Scientist: The target is a HAD-superfamily hydrolase of subfamily IB (PSPase-like) from Desulfatibacillum, or possibly one domain of it: MQPEYDNIVFCDFDGTITVQETFSTMLMEMVPDKARQVLEQIYAGKATLAQGVRMLVESLPSSAYGDIIEFCEGKEIRPGFVEFLDFLDKRGVPFILVSGGLHVMAQAILGPLTKRLTGIYSLSLDLDGPNMKVLADFEEGDELMAKAKVMSMYNYKHSIAIGDGVTDLNMGLAAQTVFARASLAKYMDKHNLEYIPYQDFFEIKDHLAQMWSK

The starting design is a 65-residue minibinder: MKKRVSKDKLMEKLAKKIKEKNPNISEDERYERLLEIGGNYAWLKMVLKIYFPDFDEEEVEIVDD

What does the site look like?

Colleague: It is mostly helical. The target offers a hydrophobic patch of M28, L39, I42, Y43 and L49, and a second area around V166, S183, K186, Y187 and K190. The binder's third helix covers the patch, while its second helix spans both areas. All structures and binding outcomes here are computed predictions, not measurements.

Scientist: What happens with the mutations E32K and L35Y in the binder's second helix?

Colleague: The variant ranks worse than the starting design. Binder E32 forms a salt bridge with target K190 and a hydrogen bond to target H191. Lysine loses both and lies against target V166 and Y187. The tyrosine at 35 reaches target S183, K186, Y187 and K190, but the added contact brings no net benefit.

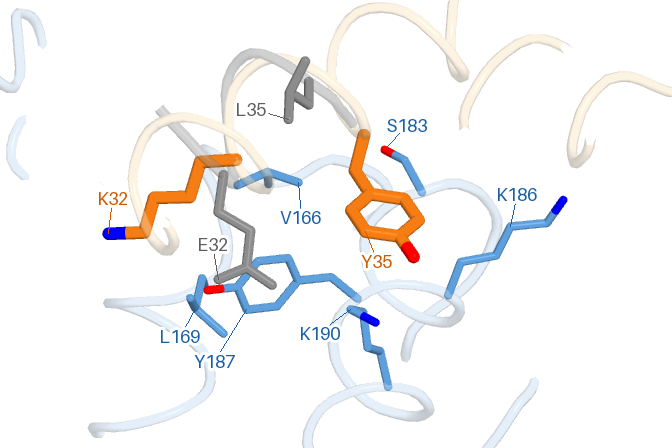
L35Y and E32K near target V166, K186, Y187 and K190, with the old binder laid onto the new pose, old side chains gray, new ones orange and target residues blue. Throughout, dashed lines are the polar contacts of just the one model drawn; the text counts only contacts that most of the models share.

Scientist: And I18V in the first helix, with R33I in the second?

Colleague: Predicted affinity decreases sharply, and the binder has no reliable placement. In the starting design, I18 rests against target Y43 and R33 against target V166. Valine shortens the first side chain, and isoleucine removes the second's reach and charge. Either could be responsible.

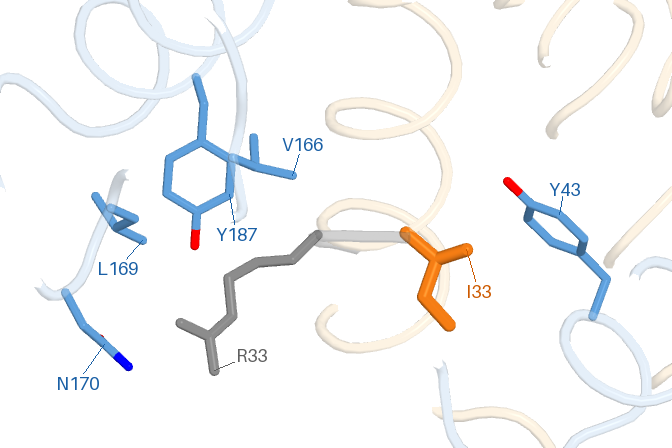
R33I near target Y43, V166 and Y187, with the variant laid onto the earlier pose.

Scientist: What about N22H, in the loop after the first helix, and W43M in the third helix?

Colleague: This variant is inferior by the score. Histidine touches target Y43 and A44 but loses the asparagine's hydrogen bond to the Y43 backbone. Methionine keeps the tryptophan's contacts with target M28 and L39, yet gives up L49 and Y43, including a hydrogen bond. The patch may need a broad ring to cover it.

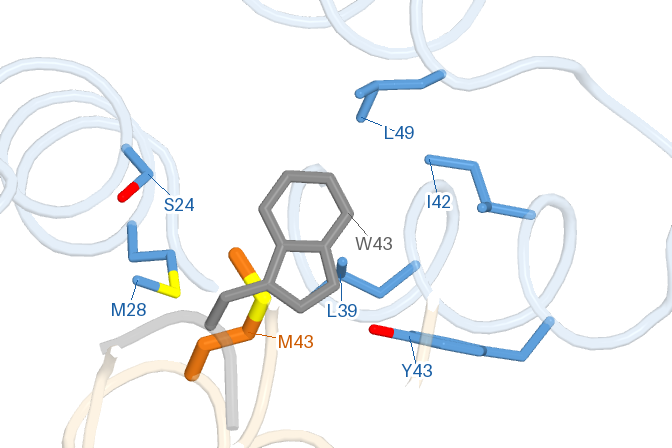
W43M among target M28, L39, Y43 and L49.

Scientist: Suppose the second helix takes E36R and the third takes Y51R.

Colleague: That is expected to reduce affinity greatly, and no dependable complex emerges. Binder E36 originally lies against target V166, and binder Y51 against target Y43. Reversing one charge and replacing an aromatic ring with another charge may both be costly beside these largely nonpolar partners.

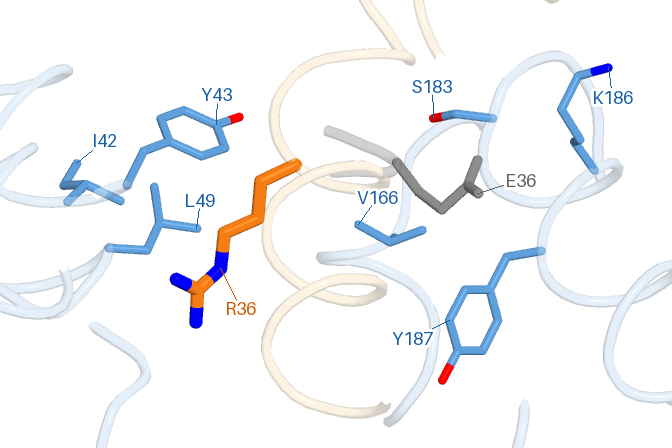
E36R near target L49, V166 and K186, with the variant laid onto the earlier pose.

Scientist: How do N22D in the loop and R30Q in the second helix fare?

Colleague: They rank worse. Aspartate lacks the amide that lets binder N22 donate a hydrogen bond to the target Y43 backbone, and glutamine cannot keep R30's salt bridge with target D142. Neither new residue holds a stable contact. Binder D8 and I18 also lose target K186 and Y43, respectively, suggesting a wider loosening.

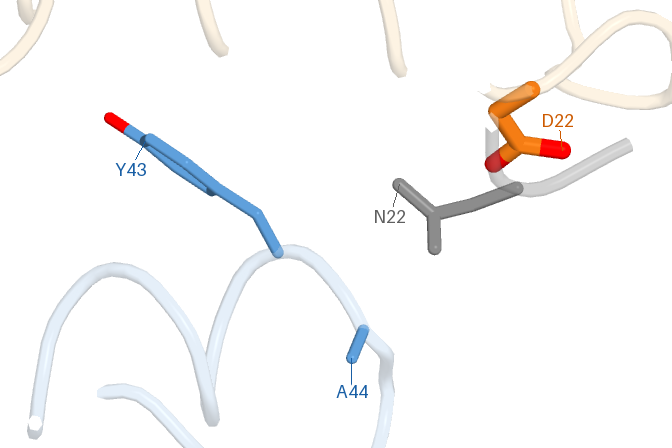
N22D with target Y43 and A44.

Scientist: What about E36K, with I50F in the third helix?

Colleague: The variant is far inferior by the score, and its position on the target is uncertain. Lysine again puts a positive charge where the glutamate meets target V166. Binder I50 fits against target R36, L39 and E40, where a rigid phenyl ring may be too bulky. The two effects cannot be separated.

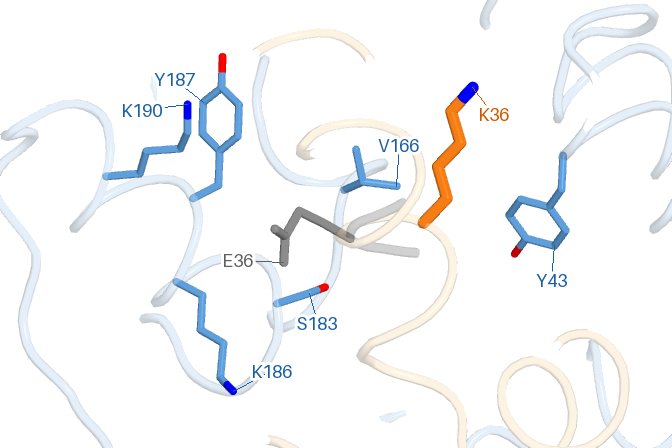
E36K near target V166, K186 and K190.

Scientist: And I25V in the loop before the second helix, together with E32L?

Colleague: Predicted affinity is essentially unchanged, so the starting design remains the best design so far. Valine meets target A44, whereas isoleucine only grazes target Y43 and G45. Leucine loses the glutamate's polar links to target K190 and H191 but contacts V166 and Y187. Those links therefore seem replaceable, perhaps by hydrophobic contact.

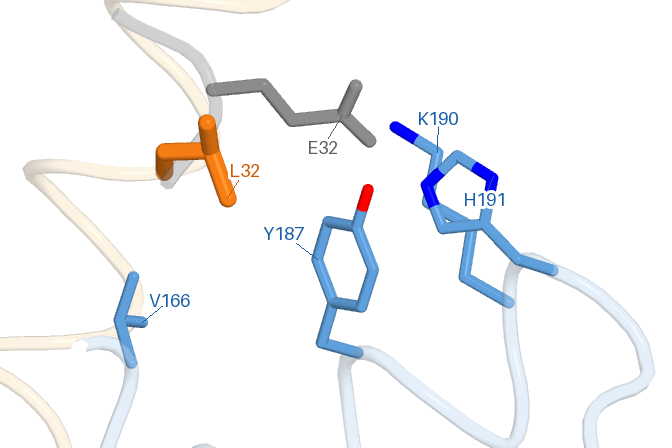
E32L beside target V166, Y187, K190 and H191.

Scientist: What comes of R33E, with M46F in the third helix?

Colleague: Predicted affinity falls steeply, leaving no trustworthy pose. The charge reverses at binder position 33, next to target V166. Meanwhile, the flexible M46, which fits against target M28, R36 and L39, becomes a stiff ring that may crowd them.

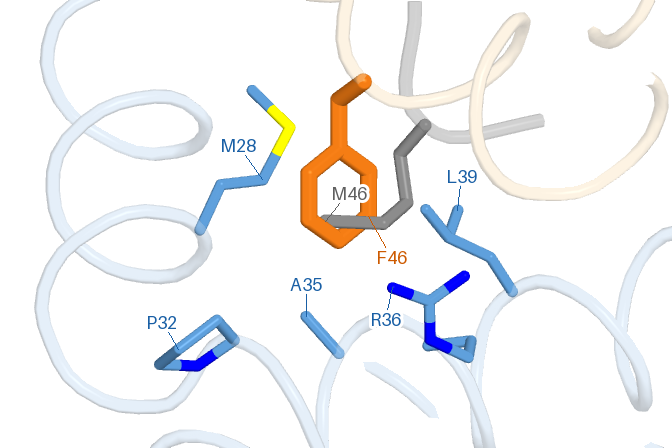
M46F near target M28, A35, R36 and L39.

Scientist: How about N22H with E36M?

Colleague: This variant ranks far better and becomes the best design so far. Histidine keeps the contact with target A44, without the backbone hydrogen bond. Position 36 trades a glutamate against target V166 for a methionine against target L49, plausibly a better match for the hydrophobic patch. The arrangement also shifts, with binder R33 now hydrogen bonding to the target backbone around I42. Since N22H also appears in a variant that ranks worse, E36M is a tempting explanation, but neither is tested alone.

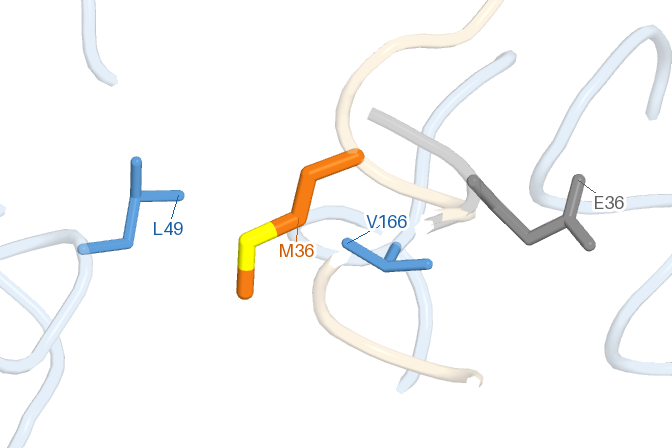
E36M with target L49 and V166, the old binder laid onto the new pose.

Scientist: Building on that design, what do H22I and E32G do?

Colleague: They are expected to reduce affinity severely, and the complex cannot be modelled with confidence. The mutations replace the histidine touching target A44 and remove the side chain touching target Y187. Glycine may also destabilize the second helix, which would fit with leucine being tolerated there earlier.

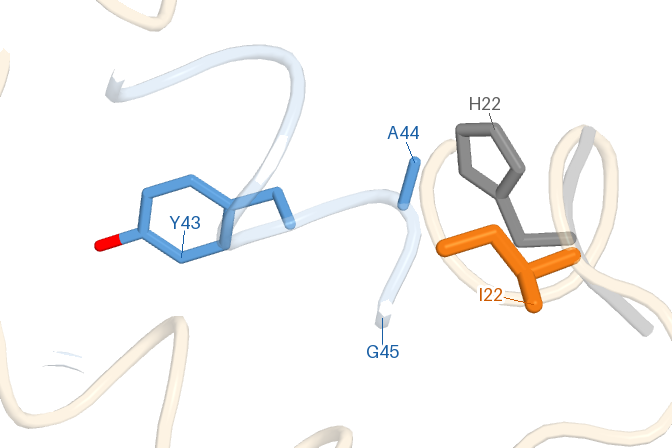
H22I beside target Y43, A44 and G45, with the variant laid onto the earlier pose.

Scientist: And L34K in the second helix, with V47A in the third?

Colleague: That ranks far worse. Both original residues contact target Y43. Alanine still does, but lysine finds no lasting partner, and binder R33 and W43 lose hydrogen bonds to that tyrosine. A charge and a smaller side chain probably disrupt the hydrophobic surroundings that hold it.

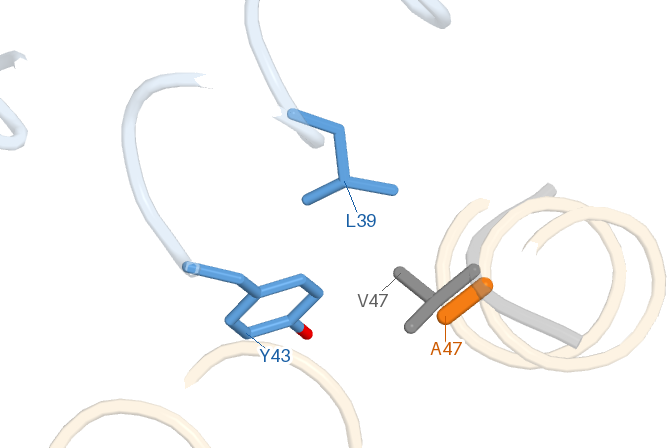
V47A with target L39 and Y43.

Scientist: What about R33S, with N40H in the loop before the third helix?

Colleague: Predicted affinity decreases substantially. In the best design so far, R33 hydrogen bonds to the backbone of target I42 and A47 and lies along I42 and Y43. Serine keeps none of this, presumably for lack of reach. Histidine stays against target E21 but loses the asparagine's hydrogen bonds to target S24 and T25.

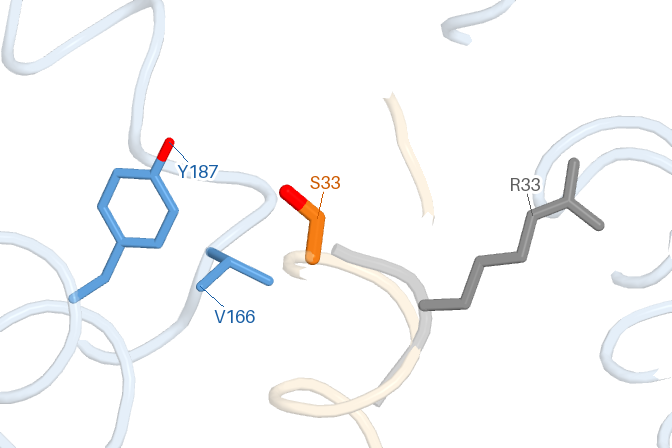
R33S with target V166 and Y187, the old binder laid onto the new pose.

Scientist: What happens with N40S and M46V?

Colleague: The pair is expected to enhance affinity, and this is now the best design so far. Serine keeps the contact with target E21 and the hydrogen bond to T25, though not the one to S24. Valine retains target M28, A35, R36 and L39, dropping only P32. Binder A42 newly meets target T25 and M28, so the smaller side chains may let the third helix settle closer.

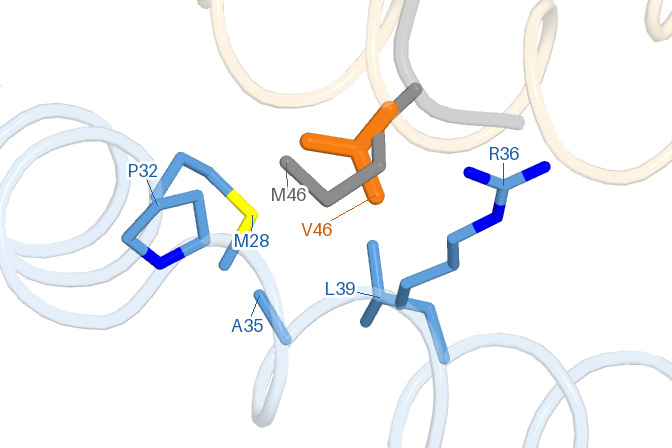
M46V among target M28, P32, A35, R36 and L39.

Scientist: And Y31E in the second helix, with Y51F in the third?

Colleague: The variant ranks about the same and is not carried forward. Glutamate adds a salt bridge to target K190, which the tyrosine only touches. Phenylalanine preserves the contact with target Y43, so the hydroxyl at 51 seems dispensable. Binder S40 loses its hydrogen bond to target T25, among other small shifts, and gains and losses may cancel.

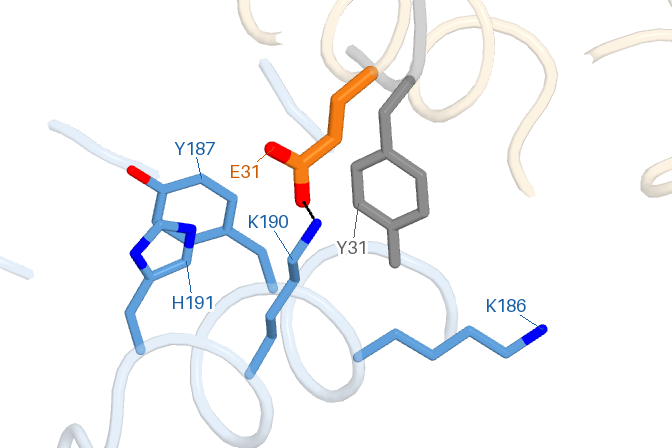
Y31E near target K186, Y187, K190 and H191.

Scientist: What about R33I, with G39R in the loop before the third helix?

Colleague: It is much inferior by the score, with no credible docking arrangement. Isoleucine cannot make the arginine's side-chain hydrogen bond to the target I42 backbone. Binder G39 only brushes target E21, and although arginine could in principle pair with that glutamate, the loop may need glycine's flexibility.

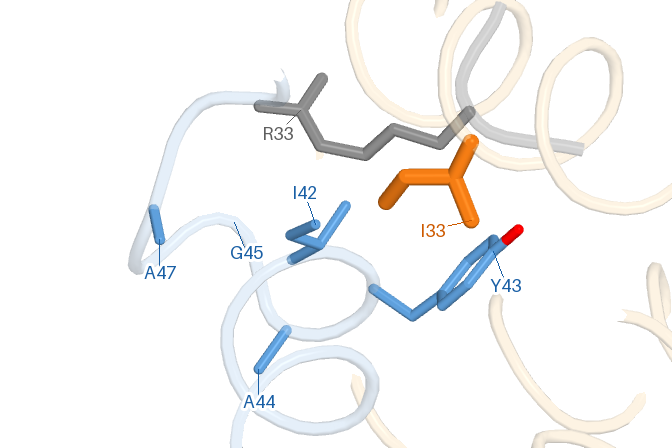
R33I near target I42, Y43 and A47, with the variant laid onto the earlier pose.

Scientist: And M36K with W43L?

Colleague: Predicted affinity drops heavily, and the binder has no settled placement. Lysine brings a charge to where methionine meets target L49. Leucine is smaller than the tryptophan spanning target S24, M28 and L39, and cannot make its hydrogen bond to target Y43. Both changes probably weaken coverage of the patch.

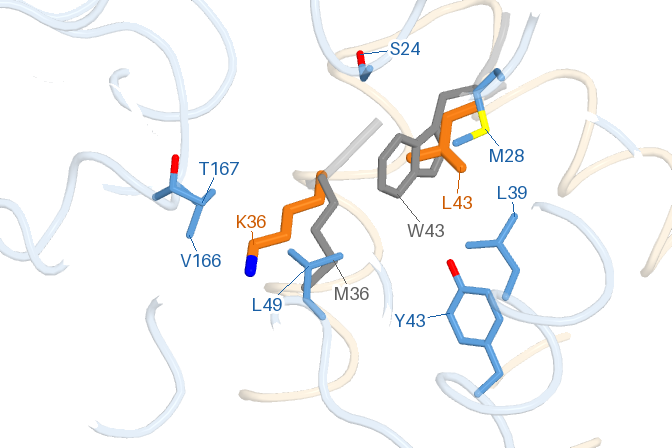
W43L and M36K near target M28, L39, Y43 and L49.

Scientist: Which design is best overall?

Colleague: The one carrying N22H, E36M, N40S and M46V, which ranks far better than the start and has a confidently predicted interface: MKKRVSKDKLMEKLAKKIKEKHPNISEDERYERLLMIGGSYAWLKVVLKIYFPDFDEEEVEIVDD

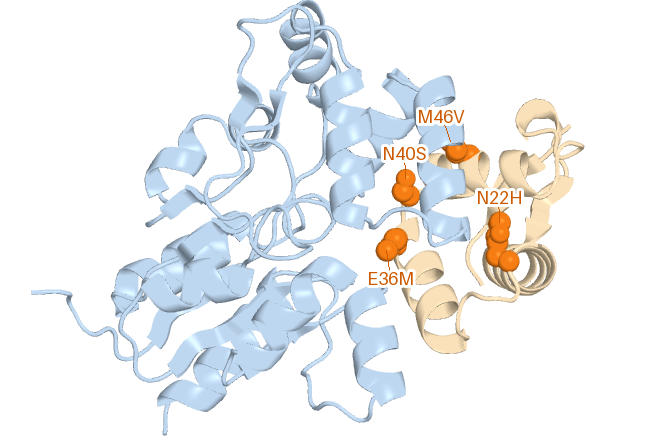
The whole final complex, with the target pale blue, the binder pale orange and the side chains that differ from the start as orange spheres.

Scientist: So what does this target want from a binder?

Colleague: The predictions favor enclosing target Y43 with hydrophobic and aromatic side chains, here binder I18, V47 and Y51, with phenylalanine also tolerated at 51. They favor tryptophan at binder position 43, covering target M28 and L39 and hydrogen bonding to Y43, and arginine at 33, reaching the target I42 backbone. Uncharged methionine at 36 suits target L49. Compact residues suit the stretch by target T25 and M28, with serine at 40 and valine at 46. Binder H22 meets target A44, I50 meets target R36, L39 and E40, and L35 covers the area around target V166 and Y187, while salt bridges to target K190 appear optional.

The predictions disfavor replacing binder R33 or W43, positive charge at 34, 36 or 51, phenylalanine at 46 or 50, and glycine at 32. Because every variant carries two mutations, the patterns that recur at binder positions 33, 36 and 43 are the best supported.